Q: The target is a TfoX C-terminal domain-containing protein from Candidatus Peregrinibacteria, possibly just one domain: MGQLKTLPNIGKKMEKHLSEIGVSTLNDLKKMGALEAWRRIRAKDPQKDCCICALYALEGAIMGIRWHELPEKVKEALREKANEERTASF

The starting nanobody, numbered sequentially along its chain, is: DVQLVESGGGSVQAGGSLRLSCAASGKTYALYAMGWFRQAPGKEREGVAAGSTDGGTTYYADSVKGRFTVSLDNAENTVYLQMNSLKPEDTALYYCAANVLNLPTYDREKDYNYWGQGTQVTVSS

This is the structural model for those sequences.
Amino acid sequence: MGQLKTLPNIGKKMEKHLSEIGVSTLNDLKKMGALEAWRRIRAKDPQKDCCICALYALEGAIMGIRWHELPEKVKEALREKANEERTASF
Amino acid sequence: DVQLVESGGGSVQAGGSLRLSCAASGKTYALYAMGWFRQAPGKEREGVAAGSTDGGTTYYADSVKGRFTVSLDNAENTVYLQMNSLKPEDTALYYCAANVLNLPTYDREKDYNYWGQGTQVTVSS
């Protein structure tokens, strides 16, 4: 039932992506974590460029804030881990 | 953003005890873990003990297991390190640190995003 859509930063498209990786509730998303959820969404659609903003959106949803309001250290940490994933894929 | 302030360092005789405190202020909702690192003169900084903010996980370096206890008070956003049976080898500058990602390991310096100024612990023989 669109419960994820009540979270900040999560629209209909992202809710669909999350359901496809088995995430349907906030608790599911918290247990998986934003980085792992982002990785699995990218893995299911390798031709789709899942931007870094989507990763911030997921973390913000977990924290209950708009992704622009994430502390800079949080965004920096997420970017660093996302870059490690890209490097490992080459 | 987040500030960490340590207290409780000092000098003690071998076999003694000290309790370190670290208070977090600011956007503490962003923290997944808090913990302690230490650096002795001439050595690299090493992880000592850490705990997740949900209380589910703790980590201890092998050299301190059984002697040190980490605990978190989420109401006060404060992490403590109870250090018992202190040895001269425990002499170091102790740093409080906090990370902002839910990661499986707690002893990697590079995974911690906020750091305190350090508090000196000196254990004399």
């Amino acid at each position: 039932m669109g419960q994820l859509k009540t979270l900040p930063n999560i629209g209909k498209k992202m809710e669909k992506h999350l359901s496809e990786i088995g995430v349907s509730t906030l608790n599911d998303l918290k247990k998986m974590g934003a980085l792992e959820a982002w990785r699995r969404i990218r893995a299911k659609d390798p031709q789709k460029d899942c931007c870094i903003c989507a990763l911030y959106a997921l973390e913000g949803a977990i924290m209950g804030i708009r992704w622009h309001e994430l502390p800079e250290k949080v965004k920096e940490a997420l970017r660093e881990k996302a870059n490690e994933e890209r490097t490992a894929s080459f | 953003d987040v500030q960490l302030v340590e207290s409780g360092g000092g000098s003690v005789q071998a076999g003694g005890s000290l309790r370190l405190s670290c208070a977090a202020s600011g956007k503490t909702y962003a923290l997944y873990a808090m913990g302690w690192f230490r650096q002795a003169p001439g050595k690299e900084r090493e992880g000592v003990a850490a705990g997740s903010t949900d209380g589910g996980t703790t980590y201890y370096a092998d050299s301190v297991k059984g002697r040190f206890t980490v605990s978190l008070d989420n109401a006060e956003n404060t992490v403590y390190l109870q250090m018992n049976s202190l040895k001269p080898e425990d002499t170091a500058l102790y740093y409080c640190a906090a990370n902002v990602l839910n990661l499986p390991t707690y002893d990697r310096e590079k995974d911690y995003n906020y750091w305190g100024q350090g508090t000196q612990v000196t254990v004399s023989s």

A: All structures and binding effects here are predictions, not laboratory measurements.

Q: The first trial makes the binder swaps Ala30Met and Tyr32Lys in CDR1 and Val100Leu in CDR3. The starting design has no reliable placement, so the old contacts are unknown. Is the effect enhancing, neutral or detrimental?

A: Enhancing, as predicted, so this becomes the parent sequence. Met30 rests on target Pro71 and Val74, Lys32 forms a salt bridge with target Glu59, and Leu100 lies against target Lys73. Added hydrophobic contact and charge pairing may both help.

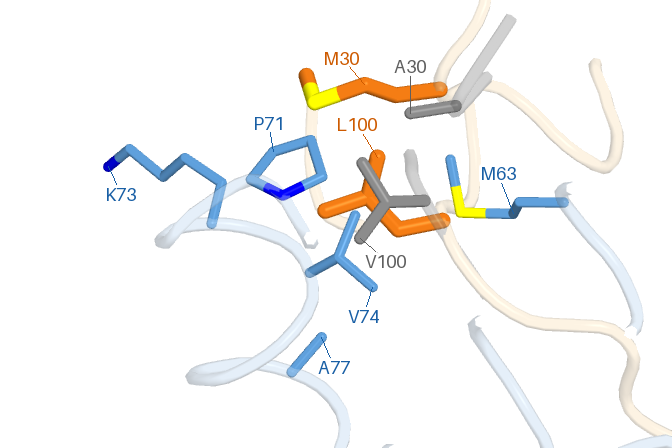
Val100Leu and Ala30Met near target Pro71, Lys73 and Val74, with old side chains gray, new ones orange and target residues blue. Dashes in these pictures mark polar contacts in a single prediction; the description keeps to bonds found in a majority of the models.

Q: Met30Ala replaces the side chain covering target Pro71 and Val74. If I order this variant, should I expect better or worse binding than the parent sequence?

A: Far worse; predicted binding drops and the placement becomes uncertain. Alanine is probably too short to cover that hydrophobic patch.

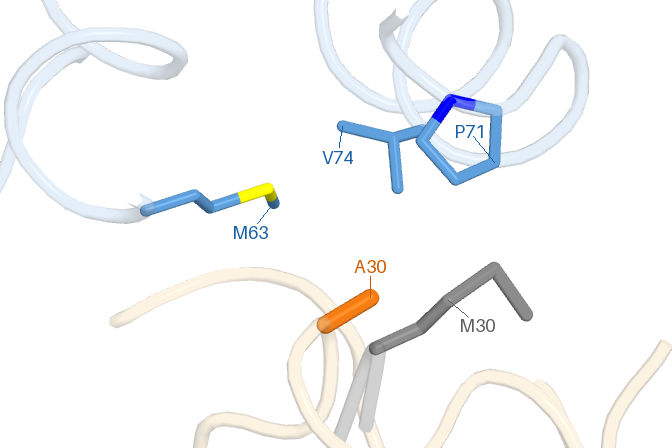
Met30Ala near target Met63, Pro71 and Val74.

Q: Leu100 lies against target Lys73, which the binder's Tyr114 grazes. Would it bind better or worse after Leu100Asn and Tyr114Asp?

A: Much worse, apparently, with no dependable predicted arrangement. Polar replacements may suit the hydrocarbon stem of that lysine poorly, though either swap could be responsible.

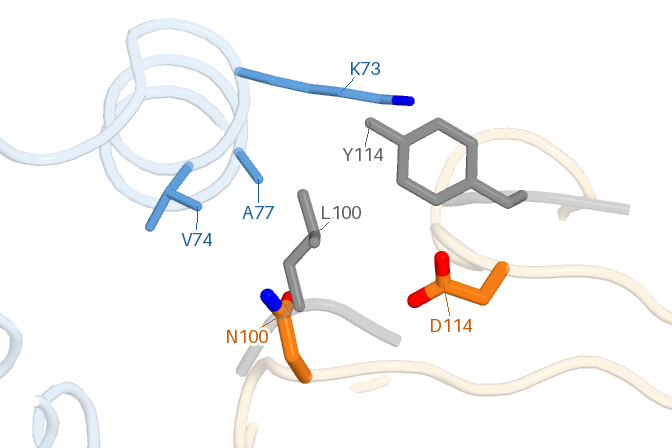
Leu100Asn and Tyr114Asp near target Lys73, Val74 and Ala77.

Q: Leu101 nestles against target Ala77, Leu78 and Lys81. If we make Leu101Gly, do we lose affinity?

A: Yes, predicted affinity falls sharply, and the binder has no clear position. Glycine likely leaves this hydrophobic spot empty and loosens the loop.

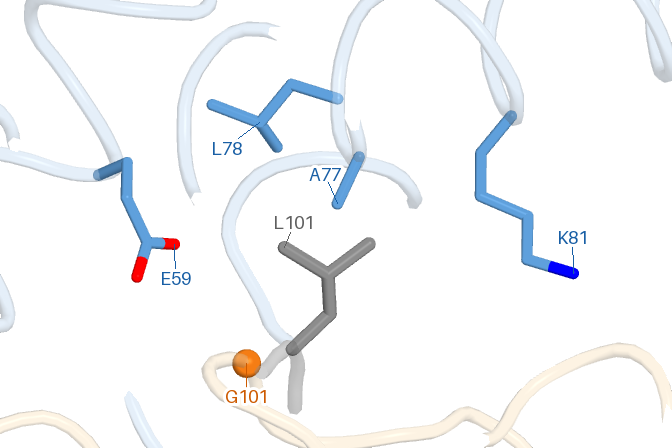
Leu101Gly, overlaid on the parent's pose, near target Ala77, Leu78 and Lys81.

Q: Met30 covers target Pro71 and Val74, Lys32 pairs with target Glu59, and Leu100 meets target Lys73. How would you classify Met30Ser, Lys32Arg and Leu100Val together?

A: Strongly detrimental in the prediction, with no settled placement. Arginine keeps the charge, so shortening the two hydrophobic side chains is a plausible but unproven cause.

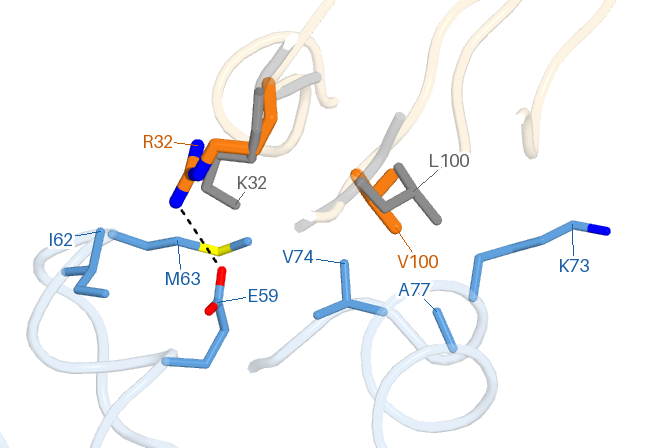
Leu100Val and Lys32Arg near target Glu59, Met63 and Lys73.

Q: Leu101 contacts target Ala77, Leu78 and Lys81; Leu103 brushes target Leu35 and Lys81; Asp111 pairs with that lysine. Is a variant with Leu101Tyr, Leu103Ile and Asp111Ile worth ordering?

A: It is predicted to bind far worse, without a reliable pose. Tyrosine may crowd the leucine's site, and Ile111 cannot form a salt bridge.

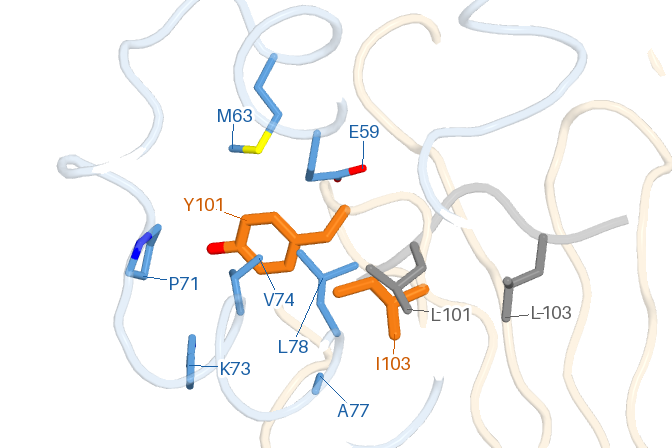
Leu101Tyr and Leu103Ile with target Val74, Ala77 and Leu78.

Q: Leu103 only skims target Leu35 and Lys81, and Pro104 has no consistent contact. Would binding be better or worse after Leu103Phe and Pro104Ser?

A: Far better, as modelled, making this the parent sequence. Phe103 lies against target Lys81, and Ser104 grazes target Lys31 and Met32. Elsewhere, the binder's Asp54 gains a salt bridge with target Lys30, Met30 reaches target Lys73, and Lys32 meets target Met63. Leu101 leaves target Lys81, as does the binder's like-charged Arg108. The ring and a freer backbone may together reseat the loop.

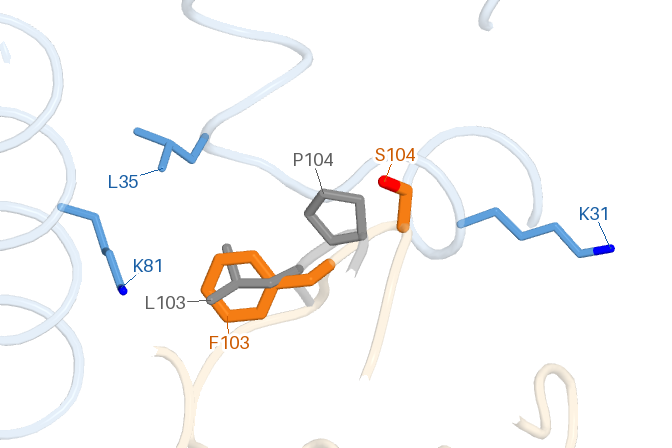
Leu103Phe and Pro104Ser near target Lys31, Leu35 and Lys81.

Q: Asn99, in CDR3, has no lasting contact with the target. Does Asn99Arg cost affinity?

A: No, predicted affinity rises, and the swap joins the parent sequence. Arg99 makes no lasting contact either, and Leu100 loses a contact with target Ala77, so the contacts don't explain the gain.

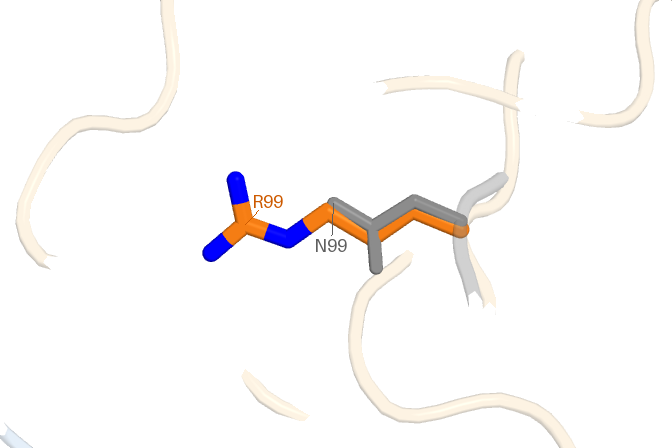
Asn99Arg, with no target residue close enough to draw.

Q: Leu101 sits on target Ala77 and Leu78, while Phe103 and Asp111 engage target Lys81. Are Leu101Gln, Phe103Tyr and Asp111Thr together enhancing, neutral or detrimental?

A: Heavily detrimental, with the predicted placement now uncertain. Making position 101 polar and removing the charge at 111 could each contribute.

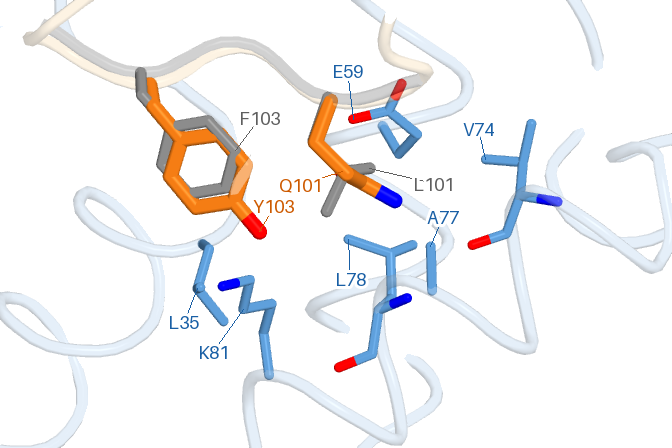
Leu101Gln and Phe103Tyr, overlaid on the parent's pose, near target Ala77, Leu78 and Lys81.

Q: Met30 spans target Pro71, Lys73 and Val74, while Leu31 has no regular contact. Would an order with Met30Ser and Leu31Ile bind better or worse?

A: Worse; predicted binding drops. Ser30 only brushes target Met63, Pro71 and Val74, Ile31 stays out of contact, and the binder's Asp1 leaves target Lys73. As with alanine, a short side chain probably covers too little.

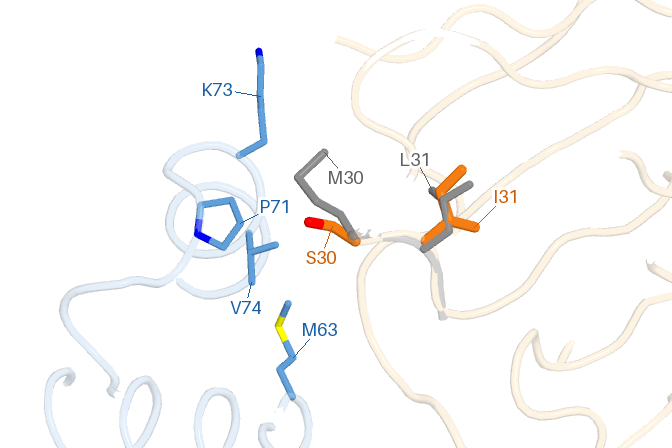
Met30Ser and Leu31Ile near target Pro71, Lys73 and Val74.

Q: Leu100 leans on target Lys73. Would the binder do better or worse after Leu100Gly?

A: Far worse, with no trustworthy predicted position. This lone swap suggests that leucine matters for its packing, for steadying CDR3, or both.

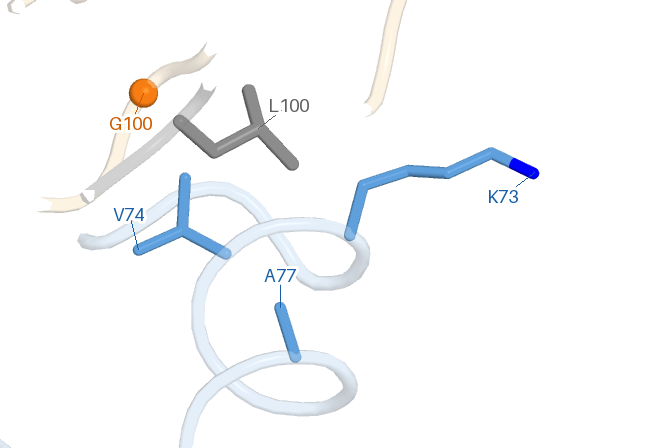
Leu100Gly near target Lys73, Val74 and Ala77.

Q: Ala33, in CDR1, has no stable contact, and Phe103 rests on target Lys81. If we make Ala33Gly and Phe103Leu, do we lose affinity?

A: Yes, predicted affinity falls. Gly33 remains out of contact and Leu103 merely grazes target Lys81. Leu100 regains target Ala77 and Leu101 regains target Lys81, but Arg108 again approaches that lysine, and Asp54 and Asn102 lose contacts with target Lys30. This partly undoes the earlier rearrangement, hinting that the ring supports it, though Ala33Gly may contribute.

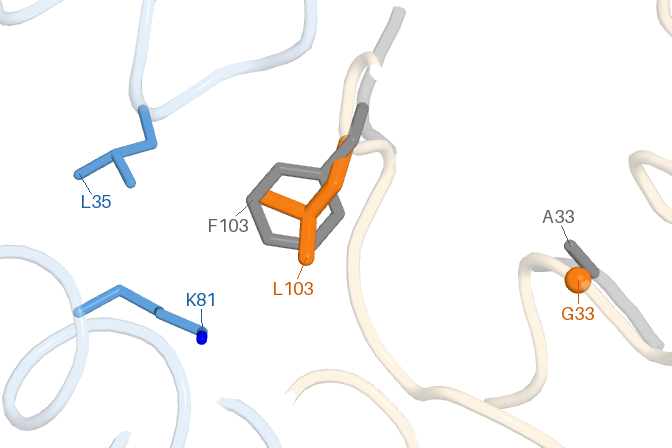
Phe103Leu and Ala33Gly with target Leu35 and Lys81.

Q: Asn102 touches target Lys30 and hydrogen-bonds to its backbone, Phe103 meets target Lys81, and Asn113 skims target Ala77. How do Asn102Arg, Phe103Ile and Asn113Ser classify?

A: As strongly detrimental in the prediction. Arg102 contacts target Lys30, Gly33 and Ile62, but loses the hydrogen bond and probably repels the lysine. Ile103 hardly reaches target Lys81, and Ser113 has no lasting contact. The binder's Asp54 loses its salt bridge, while Asp1 and Lys32 lose packing contacts.

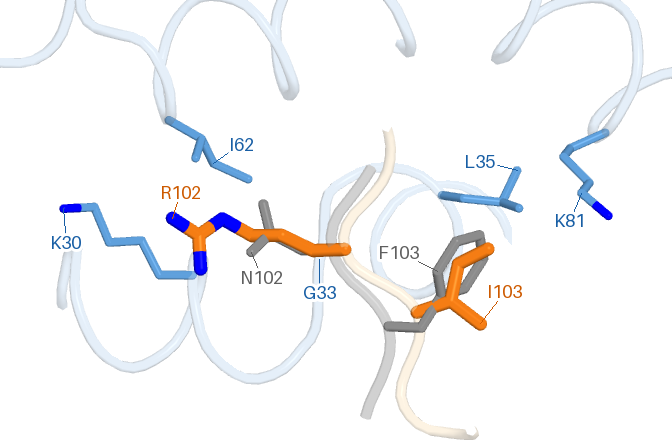
Asn102Arg and Phe103Ile near target Lys30, Ile62 and Lys81.

Q: Leu100, Asn102 and Phe103 contact target Lys73, Lys30 and Lys81, respectively. Should I order Leu100Val with Asn102Glu and Phe103Trp?

A: Predicted binding is far worse, and the pose is unresolved. Glutamate might complement a lysine, but cannot donate a side-chain hydrogen bond as asparagine can. Shorter valine or bulkier tryptophan could also be responsible.

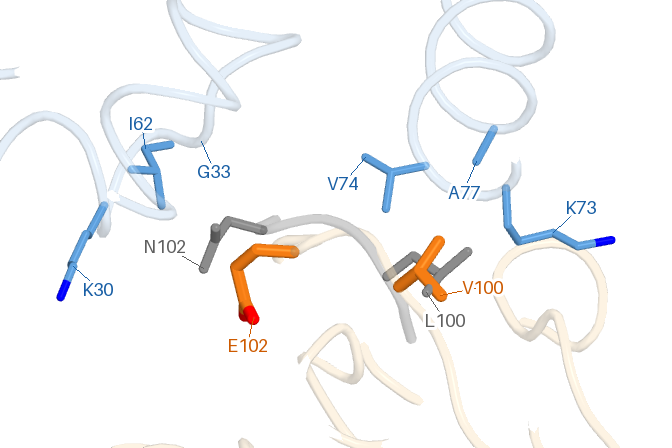
Leu100Val and Asn102Glu near target Lys30, Ile62 and Lys73.

Q: Asn102 bonds to the backbone of target Lys30. Would binding be better or worse after Asn102Gln alone?

A: Worse, the prediction says. Gln102 settles against target Gly33 and loses the hydrogen bond. The amide is retained, so the extra carbon probably puts it out of register.

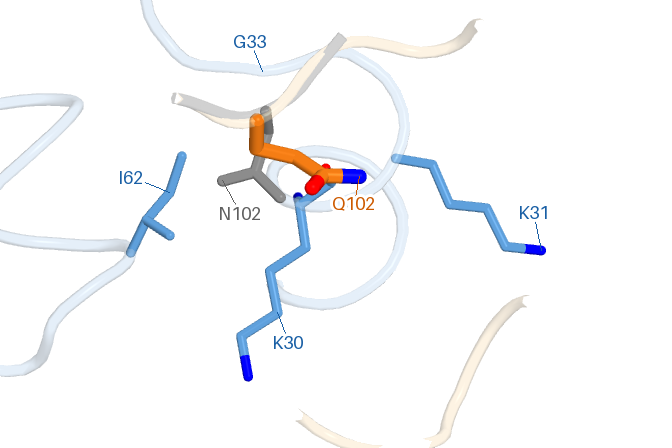
Asn102Gln near target Lys30 and Gly33.

Q: Tyr29 rests on target Pro71, Ser104 brushes target Lys31, and Asn113 skims target Ala77. Do Tyr29Glu, Ser104Leu and Asn113Ile cost affinity?

A: Yes, predicted affinity falls. Leu104 gains contact with target Met32 and Glu36, but Glu29 and Ile113 have no steady partners. Met30 slips off target Lys73 and Val74, and Asp1 leaves that lysine too. The losses around CDR1 may outweigh the new contact.

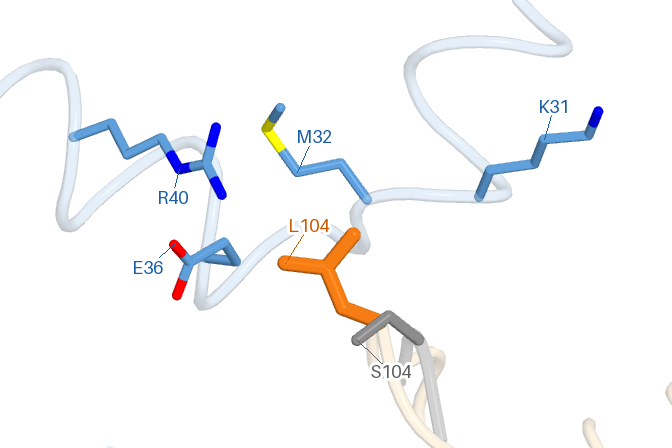
Ser104Leu near target Lys31, Met32 and Glu36.

Q: Which design comes out best?

A: The one carrying Ala30Met, Tyr32Lys, Asn99Arg, Val100Leu, Leu103Phe and Pro104Ser, with a confidently modelled interface and far better predicted binding than the start: DVQLVESGGGSVQAGGSLRLSCAASGKTYMLKAMGWFRQAPGKEREGVAAGSTDGGTTYYADSVKGRFTVSLDNAENTVYLQMNSLKPEDTALYYCAARLLNFSTYDREKDYNYWGQGTQVTVSS

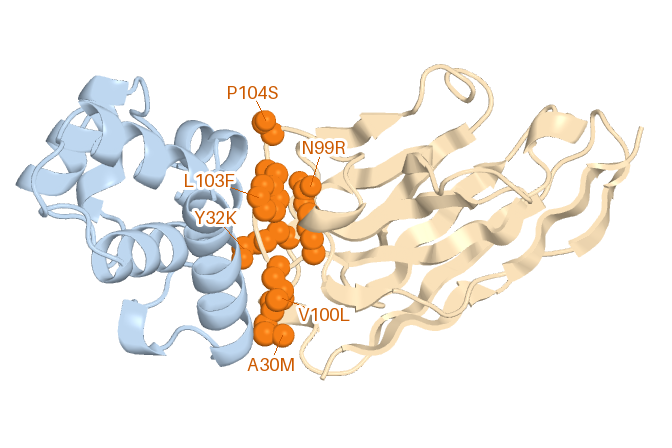
The final complex, with the target pale blue, the binder pale orange and side chains differing from the start as orange spheres.

Q: What does this target want from a binder?

A: The predictions favor sizeable hydrophobic side chains along the target's helical stretch from Lys73 to Lys81: Met30 over target Pro71, Lys73 and Val74, Leu100 against target Lys73, and Leu101 on target Ala77 and Leu78. Single swaps support all three. The best design also sets aromatic rings, Tyr29 and Phe103, against target Pro71 and Lys81.

Around these, opposite charges pair up, though no trial isolates their value: binder Lys32 with target Glu59, binder Asp54 with target Lys30, and binder Asp111 with target Lys81, which also bonds to the backbone of binder Lys110. Position 102 favors asparagine's short amide for reaching the backbone of target Lys30. Arg99 helps for reasons the contacts leave unexplained.

The predictions argue against shrinking positions 30, 100 or 101 and against lengthening Asn102. Less certainly, they disfavor polar replacements at those hydrophobic positions, giving up the ring at 103, and placing positive charge beside target Lys30 or Lys81.